An arginine in a surface loop, flanked in the sequence by a proline and an isoleucine and close to a cluster of acidic side chains, distinguishes this site on a bacterial DUF5655 domain-containing protein. The binder is a nanobody.

Target sequence: MDQNTLFFFNQKPEAIPLYEAFERRLLAELEGVIIQPQKSQITLKNRRVFGAVSFLAARKAKDRPDPYITITLGLNRREGSPRIDQASEPYPGRWTHHLVIGSVEEIDGELMAWVREAFEFAAAKR

Starting nanobody: QVQLVESGGGLAQAGGSLRLSCAASGRTSSIYAMAWFRQPPGKEREFVAAGRRSDDSTYYADSVKGRFTISRDNAKNTVYLQMNSLKPEDTAVYYCAASTYSGSDKARFYQYWGQGTQVTVSS

Structure prediction before any mutation:
């Protein structure tokens, strides 16, 4: 959508439809999302960072779909869903989750509920 | 491109055990995850268990945790469901499913399905 966002996908244009499907729901369902394309990720924030989109290799190469994007979400809890590819707790009570997305069908109500939870967690930080 | 064949269903008494098998054939290198779903009489299909290839993680529906175990034999492209402490509520048609991209508890993420095997648990 944004020119800087399109440039982020310059070397992987086939992933653009996945990102566009995600961005459309993100902007439709959340107010005050700031999308910040950077060198290695697209940062998602309100007052604070709540997530990112990248090509982070959260699975072994043989297990990554082609194309894919990786969605990263910060929650105040560990989500145990089998859809989570990696999770870590860099600070007590702050869990980083990575999800490899290879199909627009994976951009669904369950994913967007986790995105909203991350958004609200970030908005509530002191 | 992927065919799944379940076996091992049948009749069991409450408290008993059964082991289901699901053999995958065809383009099995494309399989990222395999799962079991079940359809009880008169009810919607529901998730039972899944295993994913990337880290051998396993996931279970709450109703079967501690009683059922999913496992796999990669050399045979076969997944198993060991069902212990069976209850009449476990009566259902059990389906094996495979996904090329997801180990979700949602049936719509699975592209390949077996024809099902009946499990009946009597009191």
């Amino acid at each position: 959508m944004d020119q800087n966002t399109l440039f982020f996908f310059n070397q992987k244009p086939e992933a653009i439809p996945l990102y566009e499907a995600f961005e459309r729901r993100l902007l439709a369902e959340l107010e005050g999302v700031i999308i910040q394309p950077q060198k290695s990720q697209i940062t998602l924030k309100n007052r604070r960072v709540f997530g990112a989109v990248s090509f982070l290799a959260a699975r072994k190469a043989k297990d990554r779909p082609d194309p894919y994007i990786t969605i990263t979400l910060g929650l105040n809890r560990r989500e145990g869903s089998p859809r989570i590819d990696q999770a870590s707790e860099p600070y007590p009570g702050r869990w980083t989750h990575h999800l490899v997305i290879g199909s627009v069908e994976e951009i669904d109500g369950e994913l967007m509920a986790w995105v909203r939870e991350a958004f609200e967690f970030a908005a509530a930080k002191r | 491109q992927v065919q799944l064949v379940e076996s091992g269903g049948g009749l069991a008494q409450a408290g008993g055990s059964l082991r289901l098998s699901c053999a995958a054939s065809g383009r099995t290198s494309s399989i990222y995850a395999m799962a079991w779903f079940r359809q009880p009489p008169g009810k919607e299909r529901e998730f039972v268990a899944a295993g994913r290839r990337s880290d051998d993680s396993t996931y279970y529906a709450d109703s079967v945790k501690g009683r059922f175990t999913i496992s796999r034999d990669n050399a045979k492209n076969t997944v198993y469901l060991q069902m212990n402490s069976l209850k009449p509520e476990d009566t259902a048609v059990y389906y094996c499913a495979a996904s090329t991209y997801s180990g979700s508890d949602k049936a719509r993420f699975y592209q390949y399905w077996g024809q099902g095997t009946q499990v009946t648990v009597s009191s």

Numbering is sequential along each chain and follows no antibody scheme. All structures and changes in binding are computed, and none has been checked by measurement. Initially, the binder's CDR3 lies against that arginine, Arg83, and the target's Glu105, Glu106, Asp108 and Glu110. CDR1 and CDR2 meet the target around Arg59, Asp63 and Pro82. Each candidate is compared with the running best, at first the starting nanobody.

The first candidate carries Ser54Thr in CDR2, where the serine rests against the target's Asp63. The swap is predicted to weaken binding. No reliable pose emerges, so new contacts cannot be assigned, though threonine's extra methyl group may be hard to accommodate.

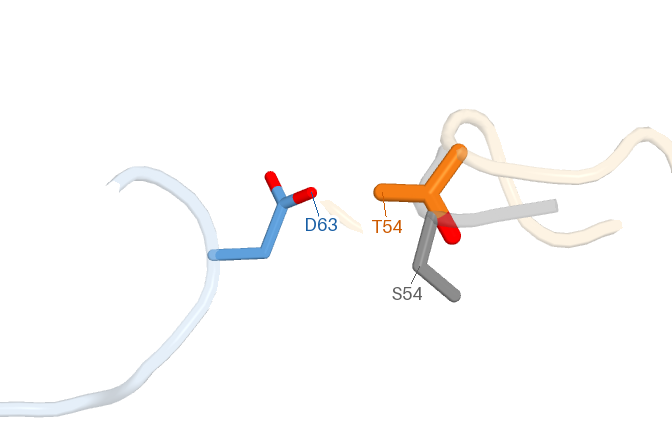
Ser54Thr beside target Asp63, with the old side chain in gray, the new one in orange and target residues in blue. These views use one predicted model apiece and draw its polar contacts as dashes; the text follows the consensus of the predictions, so the two can differ.

Ser54Asn+Phe109Ile changes the same serine and a CDR3 phenylalanine that lies against target Arg83, Glu105 and Glu106. In our computational screen, the pair weakens binding. The model again cannot place the nanobody with confidence, and neither swap can be singled out.

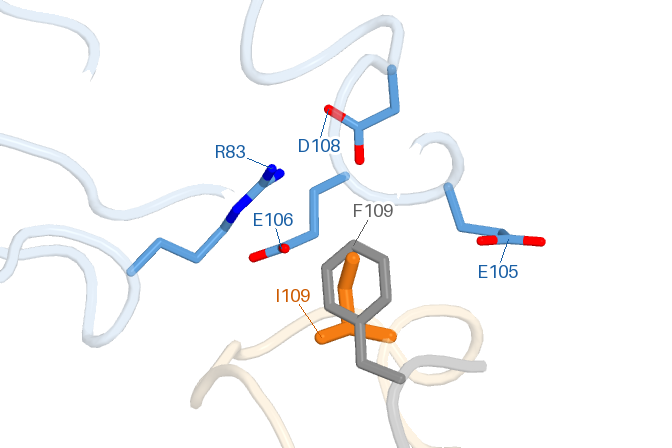
Phe109Ile with target Arg83, Glu105, Glu106 and Asp108.

Ser102Val replaces a CDR3 serine that only grazes target Arg83 and Glu106. Our model estimates that this boosts binding greatly, and the candidate becomes the running best. Valine settles against Arg83, and the binder's Gly103 gains a backbone-to-backbone hydrogen bond with that residue, although binder Arg53 loses its bond to the target's Lys62 backbone. A compact nonpolar group probably suits the hydrocarbon stretch of the arginine side chain.

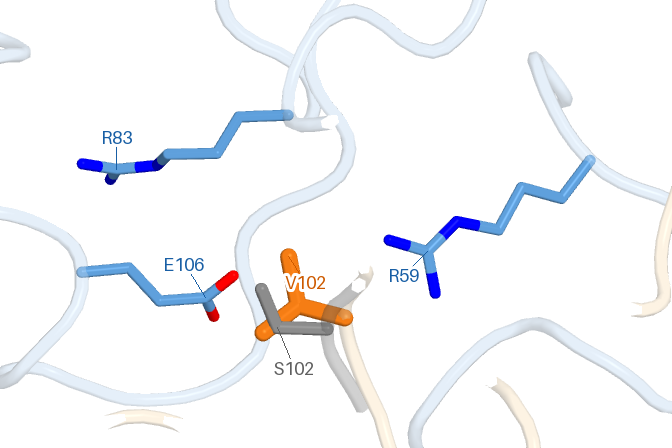
Ser102Val with target Arg59, Arg83 and Glu106.

Gly103Asn+Arg108Tyr alters that glycine and a CDR3 arginine that forms a salt bridge with target Asp108 while sitting near the like-charged Arg83. The predicted result is that binding deteriorates sharply. Tyrosine offers Asp108 a hydrogen bond in place of the salt bridge. Asparagine keeps the backbone bond and touches target Pro82, but binder Arg52 loses its hydrogen bonds to the backbone of target Pro82, Ile84 and Asp85. Lost charge pairing, crowding or both could be responsible.

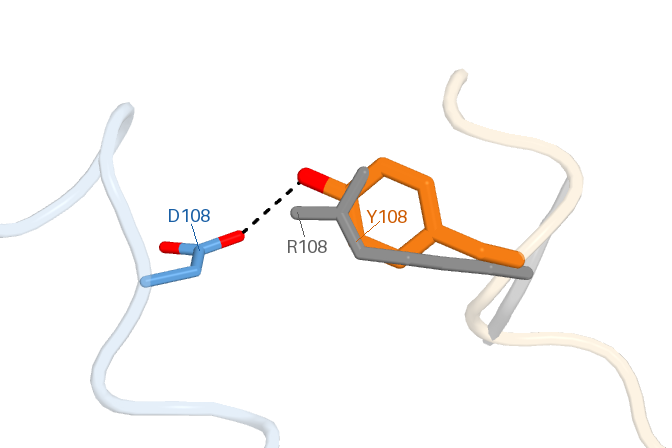
Arg108Tyr with target Asp108.

Tyr101Trp enlarges a CDR3 residue that contacts target Ser103 and Glu106, hydrogen-bonds to Glu105 and bonds through its backbone to Arg59. Given this swap, the model expects diminished binding. Tryptophan retains the Arg59 and Ser103 contacts but loses both glutamates, suggesting that tyrosine's ring and hydroxyl fit this acidic patch better.

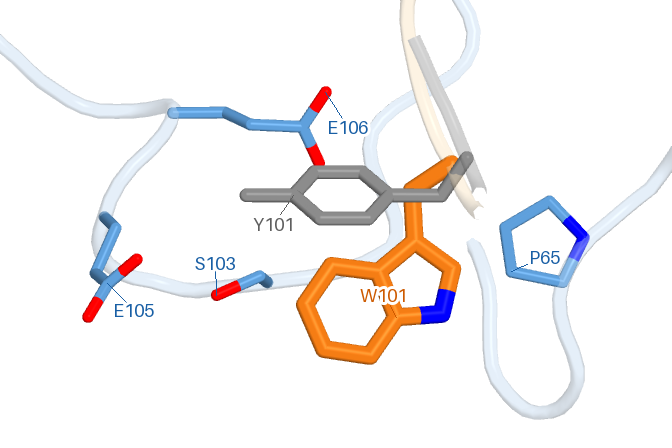
Tyr101Trp with target Pro65, Ser103, Glu105 and Glu106.

Ser54Tyr returns to the CDR2 serine, which in the running best just brushes target Lys60 and Asp63. Predicted affinity decreases steeply. The ring lies against target Lys62 and Asp63, while binder Arg53 loses its salt bridge to Asp63 and Arg52 its bond to the Asp85 backbone. The added bulk may disturb its CDR2 neighbours.

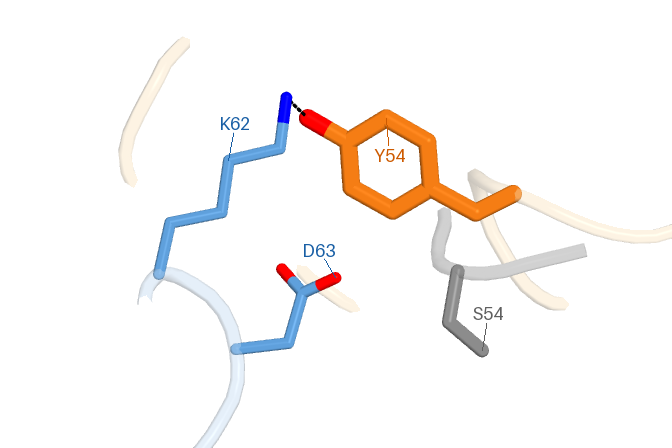
Ser54Tyr with target Lys62 and Asp63.

Ser104Gly removes a CDR3 side chain that leans on target Arg83. In the model, this weakens binding. Glycine scarcely reaches Pro82 or Arg83, and contacts gained by binder Arg53, Tyr101 and Val102 do not compensate. Reduced coverage of Arg83 and a more flexible loop are plausible causes.

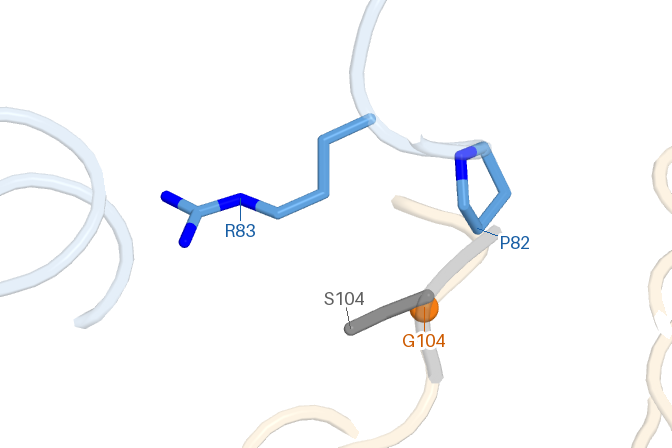
Ser104Gly with target Pro82 and Arg83.

Phe109Arg puts a positive charge where the binder's ring meets target Arg83 and Glu106. Our screen predicts much weaker binding, and no dependable pose is found. Despite the nearby acids, this position may need a nonpolar surface, and the new charge could repel Arg83.

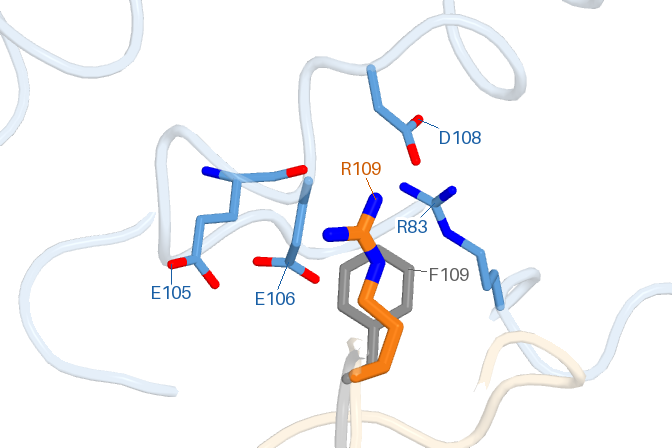
Phe109Arg, laid onto the earlier design's pose, with target Arg83, Glu105, Glu106 and Asp108.

Ser54His+Phe109His places histidines at the binder's light contact with Asp63 and its ring contact with Arg83 and Glu106. Our model estimates that binding is greatly diminished. The pose is too uncertain to interpret. Both positions have already proved sensitive to single swaps, so either histidine could account for the loss.

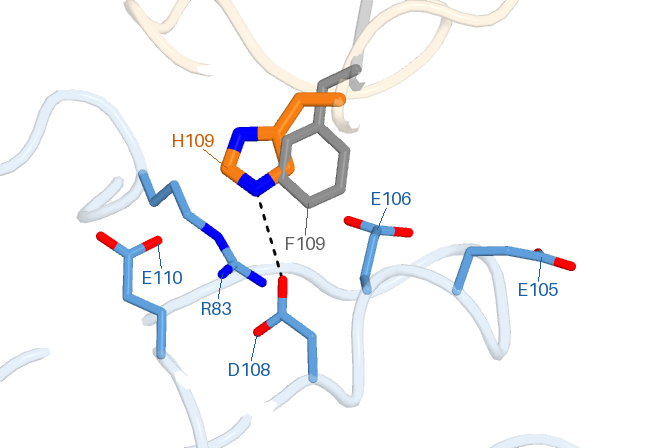
Phe109His with target Arg83, Glu105, Glu106, Asp108 and Glu110.

Val102His replaces the binder valine that rests on target Arg83. By our calculation, binding deteriorates substantially. Histidine keeps that contact and adds packing and a hydrogen bond with Glu106, but binder Tyr32 loses its hydrogen bond to target Arg59. The larger, polar ring may shift the surrounding interface at a cost that its new bond does not repay.

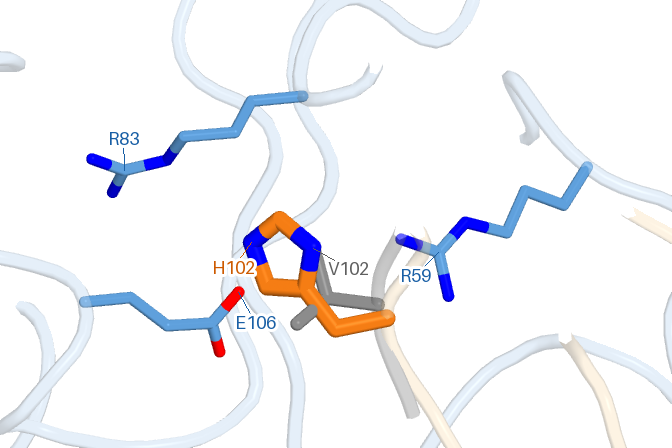
Val102His with target Arg59, Arg83 and Glu106.

Gly103Ile adds a branched side chain to the binder residue whose backbone pairs with target Arg83. With this swap, the model expects far poorer binding. Isoleucine touches Pro82, but the Arg83 bond disappears, as do binder Arg52's bonds to the backbone of Pro82, Ile84 and Asp85. Arg52 suffers the same loss in the asparagine candidate, which points to limited space.

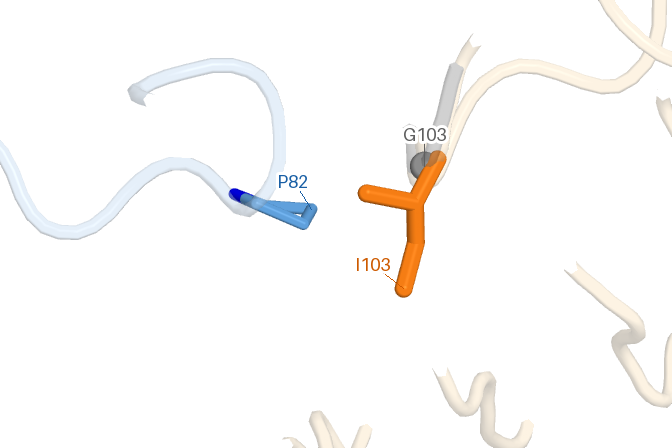
Gly103Ile with target Pro82.

Tyr32Gln+Gly103Ser changes the same glycine and a CDR1 tyrosine that hydrogen-bonds to target Arg59 and lies against Arg59 and Asp63. Computed affinity falls markedly. Glutamine keeps only the Asp63 contact, whereas serine preserves the Arg83 bond and adds one to the Pro82 backbone. Losing the grip on Arg59 is a plausible cause, but the two swaps are not tested separately.

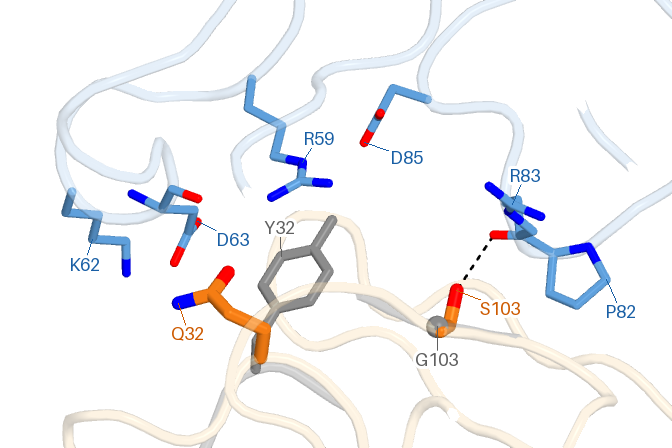
Tyr32Gln+Gly103Ser with target Arg59, Lys62, Asp63, Pro82, Arg83 and Asp85.

Tyr101Val shortens the binder residue that spans target Ser103, Glu105 and Glu106. This is predicted to weaken binding. Only the backbone bond to target Arg59 survives. Together with the tryptophan result, this suggests that reaching the glutamates matters.

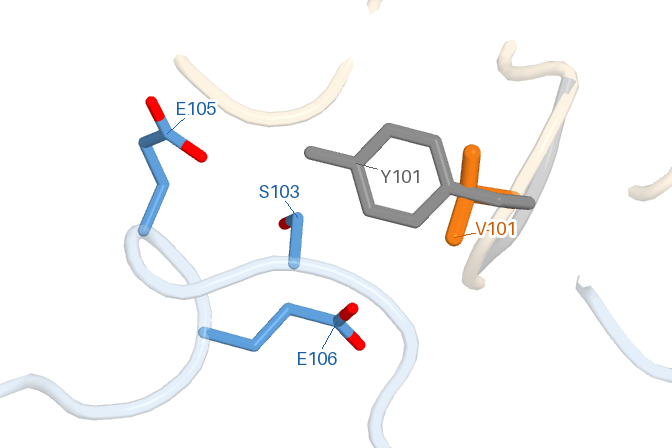
Tyr101Val with target Ser103, Glu105 and Glu106.

Gly103Ala adds a methyl group to the binder glycine bonded to the Arg83 backbone. In our computational screen, it strengthens binding, and the candidate becomes the running best. Alanine touches target Pro82 while keeping both the Arg83 bond and binder Arg52's bonds. The larger residues tried here also reach Pro82, so alanine's advantage is probably that it does so without crowding.

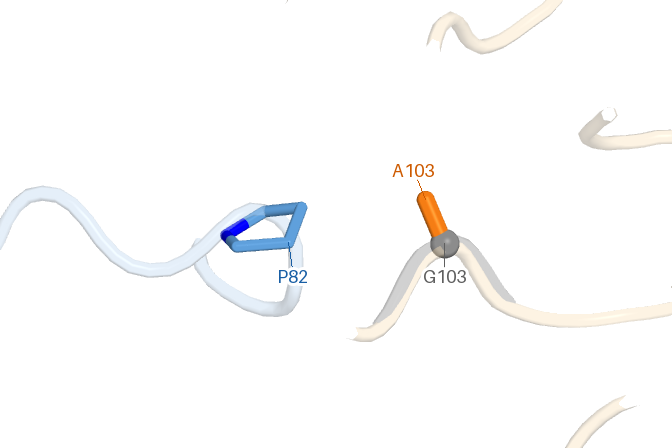
Gly103Ala with target Pro82.

Tyr59Trp+Phe109Leu changes a CDR2 tyrosine lying on target Ser81 and Pro82, along with the phenylalanine against Arg83 and Glu106. Our model estimates that the pair boosts binding, and both swaps are kept. Tryptophan retains the tyrosine's contacts and hydrogen-bonds to the target's Gly80 backbone, while leucine fits against Arg83, Glu105 and Glu106. Binder Tyr101 and Val102 gain packing, although Arg52 gives up its Asp85 backbone bond. A closer overall fit may explain the gain, which cannot be assigned to either swap alone.

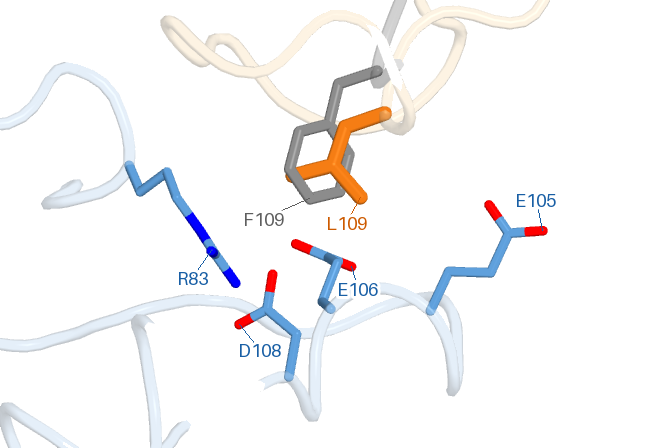
Phe109Leu with target Arg83, Glu105, Glu106 and Asp108.

The best design overall is Tyr59Trp+Ser102Val+Gly103Ala+Phe109Leu. It has a confidently modelled interface and is predicted to bind far better than the starting nanobody.

Final sequence: QVQLVESGGGLAQAGGSLRLSCAASGRTSSIYAMAWFRQPPGKEREFVAAGRRSDDSTWYADSVKGRFTISRDNAKNTVYLQMNSLKPEDTAVYYCAASTYVASDKARLYQYWGQGTQVTVSS

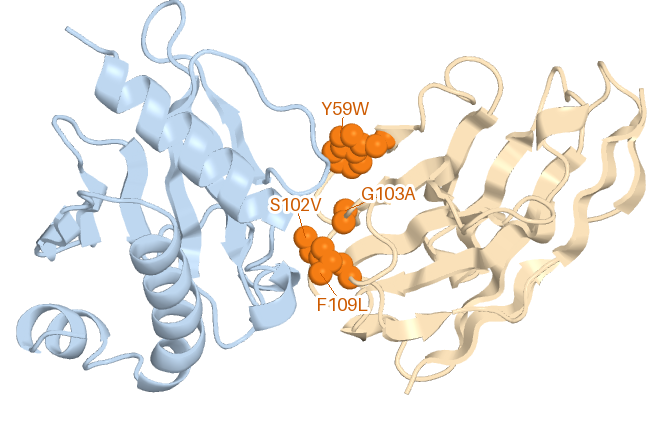
The final complex, with the target in pale blue, the binder in pale orange and side chains that differ from the start as orange spheres.

The predictions favor a binder that covers the target's Pro82 and Arg83 with modest, largely nonpolar side chains while hydrogen-bonding to that loop's backbone. On the binder, this means valine at 102, alanine at 103, serine at 104 and Arg52 left undisturbed, with tryptophan at 59 and leucine at 109 supported as a pair. They also favor keeping binder Tyr32 against target Arg59, Tyr101 beside the glutamates and a small serine at 54. Binder Lys106 and Arg108 supply salt bridges to target Glu110 and Asp108, though neither is tested alone. The changes to avoid are added bulk at binder positions 54 and 103, histidine at 102, glycine at 104 and a positive charge at 109.